An arginine on a loop of the target, a DUF6957 family protein from Pseudomonas, meets two acidic side chains of the starting nanobody. Elsewhere in the site, a hydrophobic helical patch lies against the binder's aromatic residues, and a partly acidic loop pairs with its CDR3. All structures and binding effects here are computed, not measured in a laboratory.

Target sequence: MSQRFPQKPYCLIRDWTIFHIEVTADELSKVHATGQLPMVVFAHSVAEDSQGRFERGDWVRSTMCTSFNEGVLFETRNTVYALIGPGHEQPATLKEVFSFC

Starting nanobody: QLQLVETGGGLVKPGGSLRLSCVVSGFDYGEYWLAWVRQAPGKELEWVSTIDPEYGFAYYEDSVRGRFTISTDNAKNTLYLQMSSLKPEDTAVYYCARIYAELVSRRGFDDPWGQGTQVTVSS

Modelled complex:
């Protein structure tokens, strides 16, 4: 049996920060139940996007993390973000992540 | 083209309940989350709640957590806000909105607002 699944697009990002979202114990349980972690990544500069969805030099903020492997690959539902060069990690509130702007 | 139509507001006494609805058309759920925001008279817009409609996971502002429940019915393209234990400070015009699941510097669109639906909590 052989079936091909679509490969998830990848995006190389620079000057990135991982936000660890401050959630209640109940919220954390719900995030984990959907296969996610309460984390998003923001990057000041996209270096390359495999499908051209983002242009070089764009900033980006991801959706919730589904997997963070070896500190290099930040995977979300729709994208694998490859973290290039140095970056930071810090906490954030739900309000900070979900503010409009 | 995105259209958002809010309904379900009204006048209710403190401690009462209301269910707000937002019919969403021209929208692909896979790229967006949905939110409720509100604006009290003379105040700035406030974020109330957000839901990822694909997985159903919901987030709430501290002041409404435990009192409000956001949900979707994707078959009807409808977003809901069930409000209970209403307080006078919940008085506002409530709007639904979409939030890009992934924000990109070159994709900031000025989405249209709906008319909103007025919620008044008063004795």

Numbering is sequential along each chain, without an antibody scheme. Substituted residues are the binder's, and the partners they contact are the target's. Each trial modifies the incumbent, the best design so far.

Trial 1 puts tryptophan in place of Asp52, aspartate in place of Phe57, methionine in place of Tyr59 and valine in place of Ser105. The originals contact, respectively, target Arg77; Lys30 and Val31; Met64, Leu94 and Phe98; and Asp58 and Trp59. Introducing these substitutions lowers predicted affinity. No reliable structure emerges, so contacts cannot explain the loss.

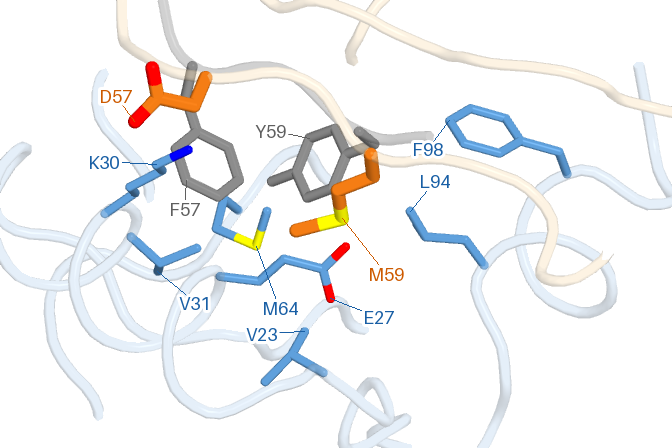
Methionine at 59 and aspartate at 57 near target Lys30, Val31, Leu94 and Phe98, with old side chains gray, new ones orange and target residues blue. Each close-up shows one of several predicted models, with close polar atoms joined by dashes; some don't hold up in repeat predictions, and the text doesn't count them.

Trial 2 tries leucine in place of Trp33, which rests against target Thr63 and Phe98. This should leave binding about intact, and the incumbent stays. Leucine only grazes Phe98, suggesting that the large ring is dispensable.

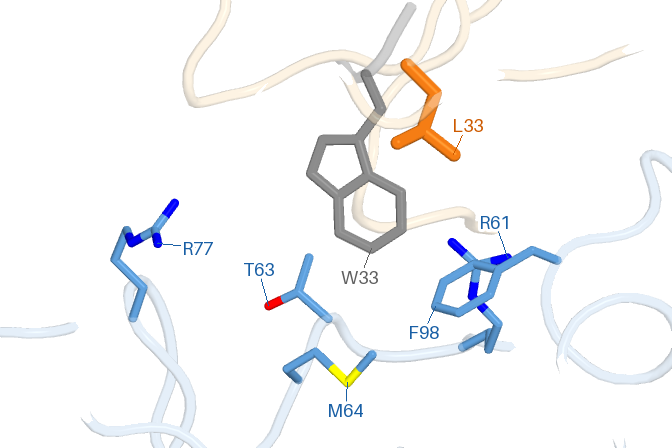
Leucine in place of Trp33, near target Thr63 and Phe98.

Trial 3 puts aspartate in place of Tyr55, which lies against target Thr34 and Arg77. Our model suggests that this enhances recognition, and it is carried forward. Asp55 forms a salt bridge with Arg77, while binder Glu54 loses its own. Position 55 may be the better place from which to meet that positive charge.

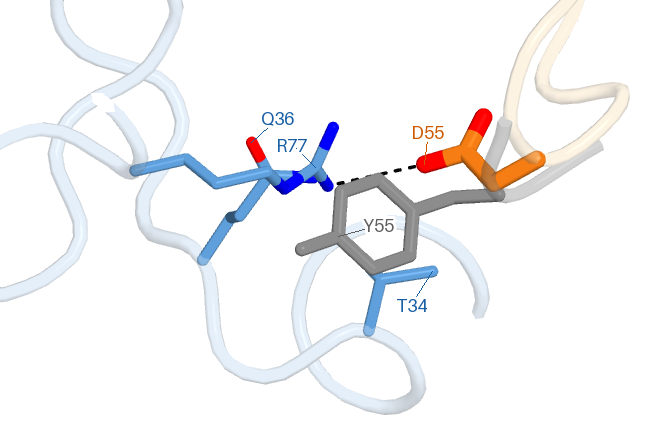
Aspartate in place of Tyr55, beside target Thr34, Gln36 and Arg77.

Trial 4 combines valine in place of Leu103 with tyrosine in place of Phe109. Both originals touch target Trp59, and Leu103 shares a backbone hydrogen bond with Arg61. The computed call is that binding is flat, so neither is kept. Val103 only brushes the loop, but Tyr109 reaches Cys101, perhaps compensating.

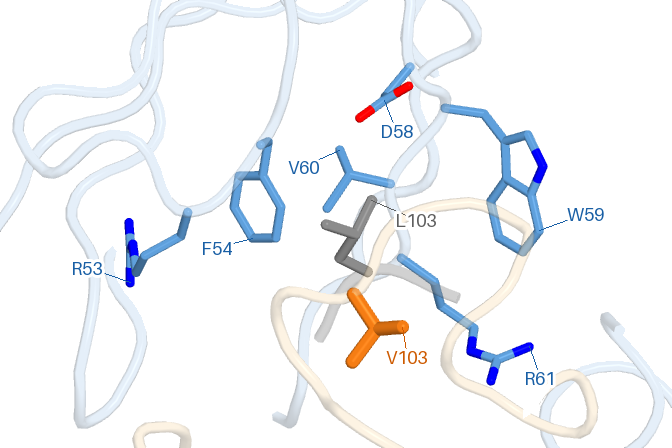
Valine in place of Leu103, near target Trp59, Val60 and Arg61.

Trial 5 puts lysine in place of Ile99, which grazes target Arg61 and Phe98, and serine in place of Val104, which grazes Trp59. The modelled complex is likely tighter than the incumbent's, and both are kept. Lys99 hydrogen-bonds to the backbone of Cys101, while Ser104 and binder Arg107 settle against Phe54. Firmer contacts may explain the gain, though neither substitution can be credited alone.

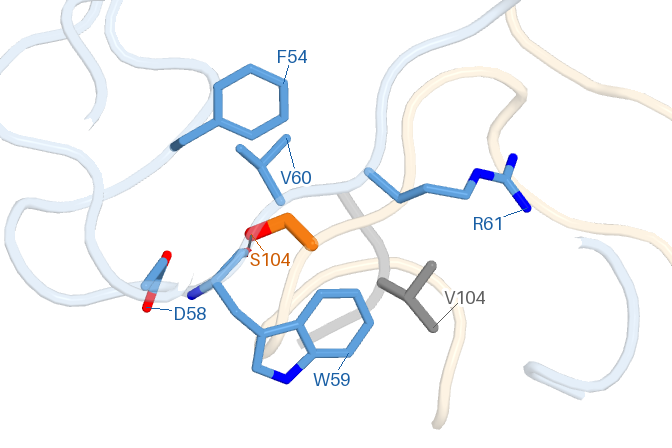
Serine in place of Val104, beside target Phe54 and Trp59.

Trial 6 tries aspartate in place of Glu31, which has no stable partner. Introducing it keeps predicted affinity about level, and it is not adopted. The shorter acid also finds no lasting contact.

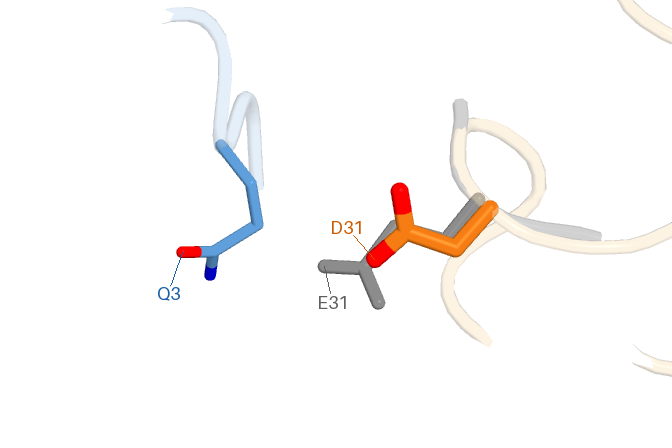
Aspartate in place of Glu31, shown with target Gln3.

Trial 7 puts arginine in place of Glu54, salt-bridged to target Arg77 in this incumbent, and tyrosine in place of Ser104, which touches Phe54. The pair is expected to lower binding. Tyr104 still meets Phe54, but binder Arg107 loses it, and Arg54 brings positive charge near Arg77. Repulsion and crowding are both plausible.

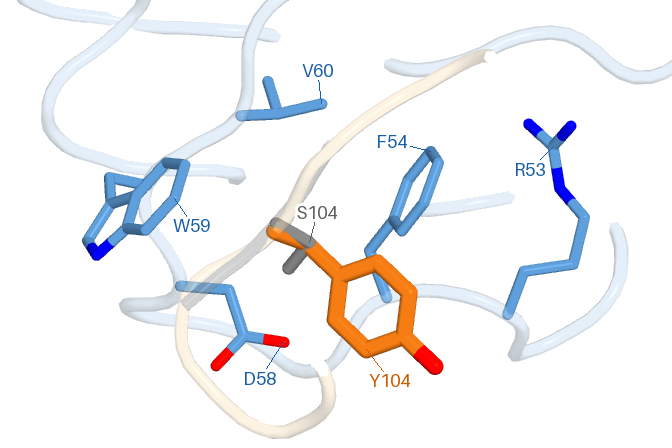
Tyrosine in place of Ser104, near target Arg53 and Phe54.

Trial 8 tests asparagine in place of Asp28, which lacks a lasting contact, and proline in place of Phe109, which touches target Trp59 and Cys101. Our model suggests little effect on recognition, and the incumbent stands. Neither newcomer engages the target steadily, so the ring's contacts seem optional.

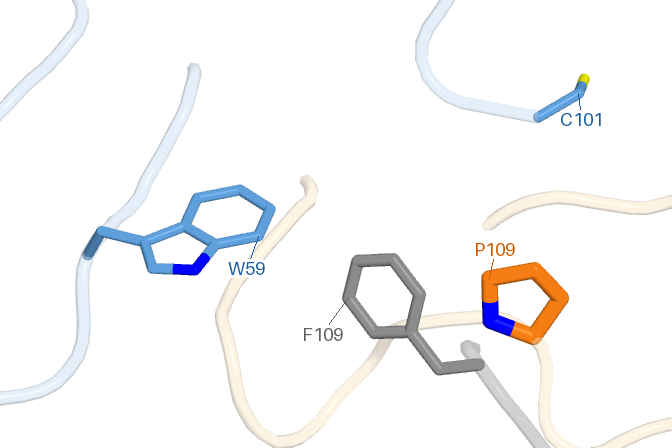
Proline in place of Phe109, with target Trp59 and Cys101.

Trial 9 puts isoleucine in place of Tyr59, tyrosine in place of Ser104, and tryptophan in place of both Ser105 and Arg107. Tyr59 covers target Met64, Leu94 and Phe98, Ser104 and Arg107 touch Phe54, and Ser105 hydrogen-bonds to Asp58 and the Trp59 backbone. The computed call is that binding is sharply down. The binder shifts, Ile59 misses Met64, and Trp107 finds no stable partner. Trp105 leans on Trp59 without serine's hydrogen bonds, suggesting that this stretch accommodates so much bulk poorly.

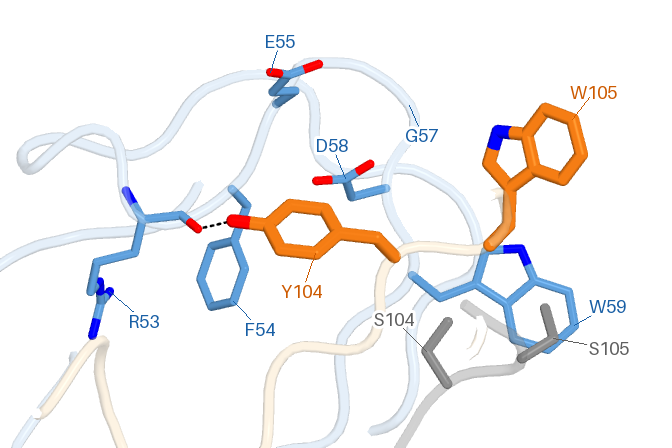
Tyrosine at 104 and tryptophan at 105 near target Phe54, Asp58 and Trp59, with the old binder overlaid on the new pose.

Trial 10 brings isoleucine in place of Lys99, proline in place of Leu103, arginine in place of Ser105 and leucine in place of Arg106. The first three originals hydrogen-bond to target Cys101, Arg61 and Asp58, respectively, and Arg106 salt-bridges Asp58. The modelled complex is likely looser than the incumbent's. Ile99 meets Phe98 and Phe100, while Arg105 and Leu106 disengage. Pro103, lacking an amide hydrogen, loses the Arg61 backbone bond. Weaker pairing with the loop probably contributes.

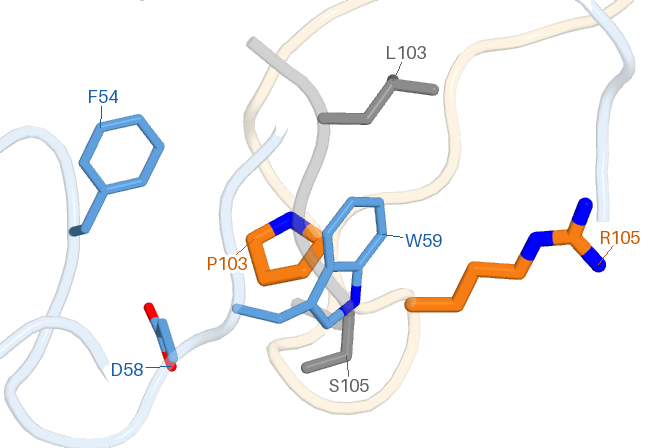
Proline at 103 and arginine at 105 near target Phe54, Asp58 and Trp59, with the old binder overlaid on the new pose.

Trial 11 puts arginine in place of Trp33, tryptophan in place of Asp55, valine in place of Ser104 and glutamate in place of Ser105. Their respective partners include target Phe98, Arg77, Phe54 and Asp58. Introducing the set greatly lowers predicted affinity. Arg33 sits near Arg61, Glu105 sits near Asp58, and position 55 loses its salt bridge. The binder shifts and its Trp47 leaves Leu94, Lys95 and Phe98, possibly because the like charges repel.

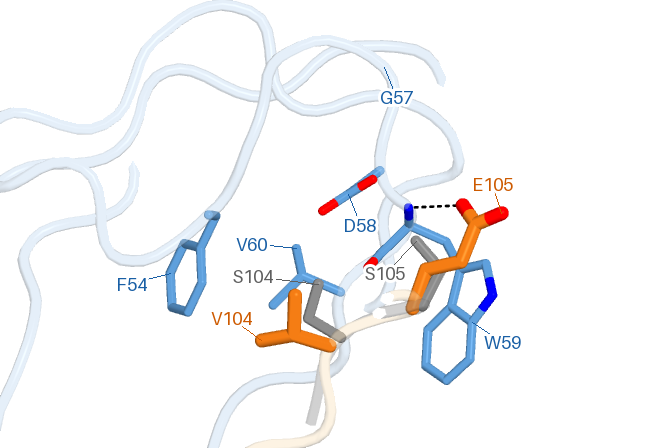
Glutamate at 105 and valine at 104, beside target Phe54, Asp58 and Trp59.

Trial 12 tries serine in place of Lys99, bonded to target Cys101, and leucine in place of Ser104, beside Phe54. These are expected to lower binding. Both still touch their partners, but the Cys101 hydrogen bond disappears, as do binder Ser105's bonds to the Trp59 backbone. Leucine may disturb its neighbour's alignment.

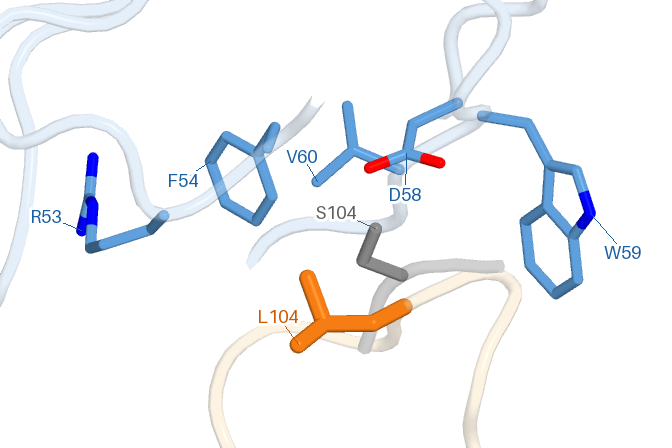
Leucine in place of Ser104, near target Phe54 and Trp59.

Trial 13 puts isoleucine in place of Lys99, arginine in place of Gly108, and proline in place of both Tyr100 and Phe109. Lys99 and Phe109 contact target Cys101, Phe109 also meets Trp59, Tyr100 grazes Arg61, and Gly108 is unengaged. Our model suggests essentially unchanged recognition, so nothing is kept. Pro109 still touches Cys101, whereas Ile99 loses it, implying that lysine's hydrogen bond is not essential.

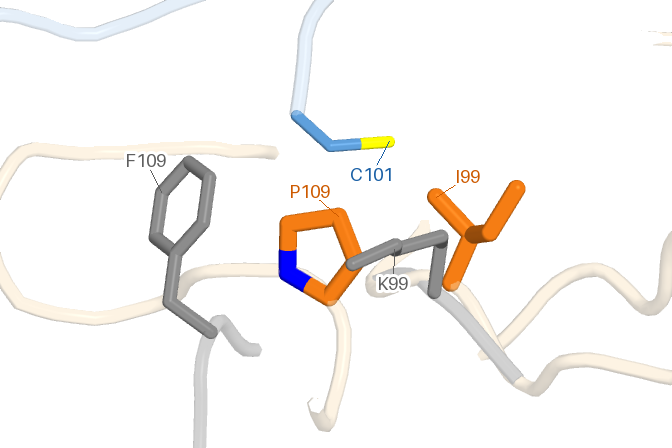
Proline at 109 and isoleucine at 99 near target Cys101, with the old binder overlaid on the new pose.

Trial 14 tests lysine in place of Tyr59, which covers target Met64, Leu94 and Phe98, and glycine in place of Arg106, which contacts Glu55 and Asp58. The computed call is that binding is far down. No dependable arrangement is found, but putting charge on a hydrophobic patch and deleting a salt bridge could both be costly.

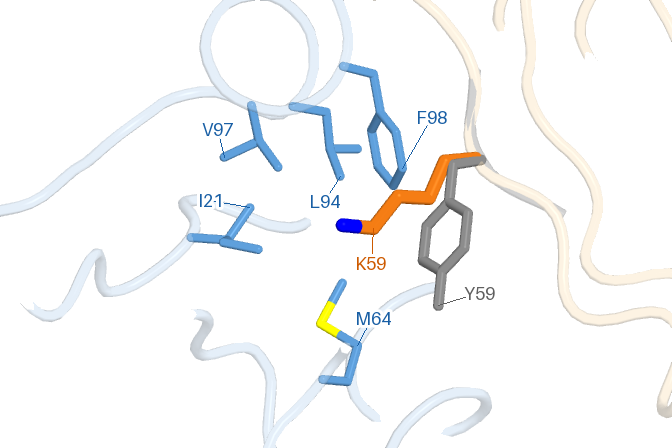
Lysine in place of Tyr59, overlaid on the earlier pose near target Met64, Leu94 and Phe98.

Trial 15 puts tyrosine in place of both Trp33 and Asp55, threonine in place of Leu103 and proline in place of Phe109. Trp33 touches target Thr63 and Phe98, Asp55 pairs with Arg77, and the others share Trp59. The modelled complex is likely no different from the incumbent's, and the set is dropped. Tyr33 retains Phe98 and Thr103 retains the Arg61 backbone bond. Tyr55's packing against Thr34, Gln36 and Arg77 may help offset the missing salt bridge.

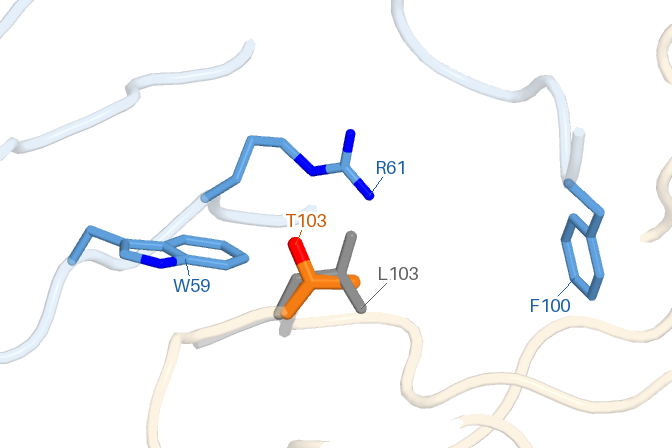
Threonine in place of Leu103, beside target Trp59, Arg61 and Phe100.

Trial 16 isolates aspartate in place of Phe57, which rests on target Lys30 and Val31. Introducing it roughly preserves predicted affinity, and the incumbent remains. Asp57 hydrogen-bonds to Thr34 and Gln36, apparently an even exchange for the ring's packing.

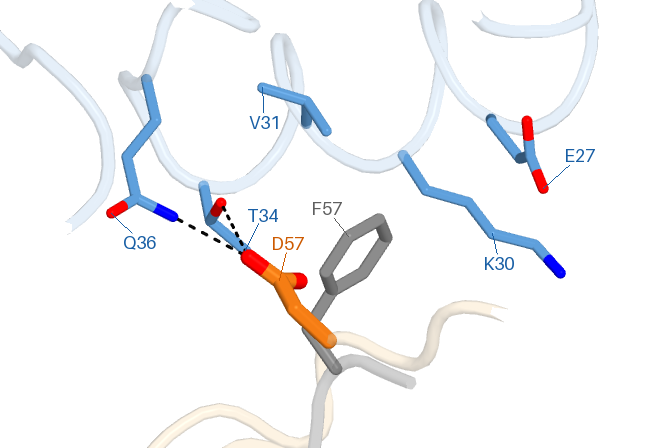
Aspartate in place of Phe57, among target Lys30, Val31, Thr34 and Gln36.

Trial 17 brings histidine in place of Tyr100, glycine in place of Ser104, and lysine in place of both Arg106 and Arg107. Tyr100 grazes target Arg61, Ser104 and Arg107 touch Phe54, and Arg106 pairs with Asp58. Together these are expected to lower binding. His100 still grazes Arg61 and Lys107 keeps Phe54, but Gly104 and Lys106 make only glancing contacts. Glycine's flexibility may loosen the loop.

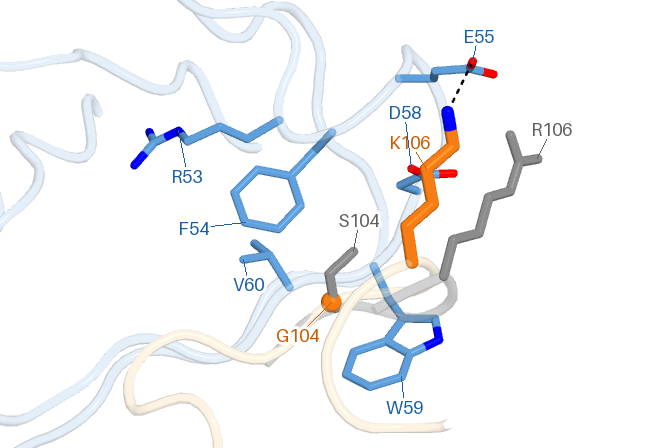
Glycine at 104 and lysine at 106, near target Phe54, Glu55 and Asp58.

Trial 18 puts glutamine in place of Asp52, tryptophan in place of Ser104, valine in place of Ser105 and histidine in place of Arg106. Asp52 pairs with target Arg77, Ser104 touches Phe54, and the other two engage Asp58. Our model suggests that this severely hinders recognition. Trp104 moves to Val60 and His106 hydrogen-bonds to Asp58, but two salt bridges and Ser105's hydrogen bonds vanish, a plausible cause.

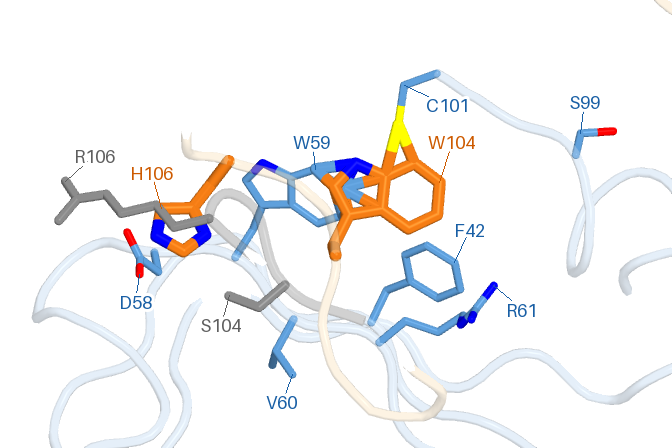
Tryptophan at 104 and histidine at 106, near target Asp58, Trp59 and Val60.

Trial 19 tests glutamate in place of Tyr29, aspartate in place of Glu31, methionine in place of Leu103 and lysine in place of Arg106. The first two lack stable partners, Leu103 touches target Trp59, Arg61 and Phe100, and Arg106 pairs with Asp58. The computed call is that binding is up, and all four are kept. Glu29 remains unengaged, while Asp31 salt-bridges Arg77 and hydrogen-bonds to Asn78. Met103 keeps the Arg61 backbone bond and reaches Cys101, and Lys106 pairs with Glu55. Better charge matching may contribute, but Asp31 alone was neutral, so the credit belongs to the combination.

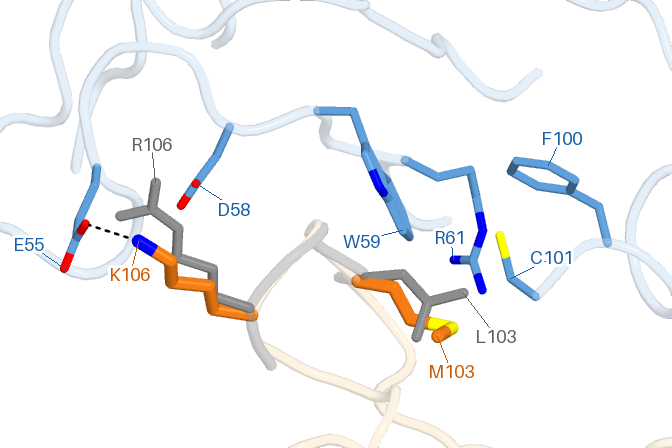
Methionine at 103 and lysine at 106, near target Glu55, Trp59, Arg61 and Cys101.

The best design therefore carries Glu29, Asp31, Asp55, Lys99, Met103, Ser104 and Lys106. It is predicted to bind far better than the start, with moderate confidence in its interface.

Final sequence: QLQLVETGGGLVKPGGSLRLSCVVSGFDEGDYWLAWVRQAPGKELEWVSTIDPEDGFAYYEDSVRGRFTISTDNAKNTLYLQMSSLKPEDTAVYYCARKYAEMSSKRGFDDPWGQGTQVTVSS

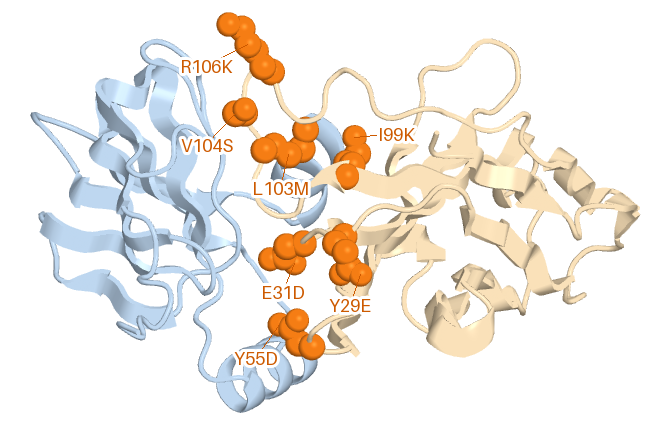
The final complex, with the target pale blue, the binder pale orange and side chains that differ from the start as orange spheres.

The predictions favor acidic residues around target Arg77. Binder Asp31 and Asp52 pair with it, while Asp55, the only substitution to help on its own, ends up against Thr34 and Gln36. They also favor hydrophobic cover for target Leu94 and Phe98, supplied by binder Trp47 and Tyr59, with more freedom at binder positions 33, 57 and 109.

In CDR3, the preferred pattern is a residue such as methionine at 103 that packs against target Trp59 and pairs with the Arg61 backbone, small polar serines at 104 and 105, and a positive side chain at 106 facing target Glu55 or Asp58. Every trial replacing either serine fares worse, although each includes other substitutions. With that same caution, the predictions argue against bulk at 104 and 105, proline at 103, charge at binder position 59, and like charges beside target Arg77, Arg61 or Asp58.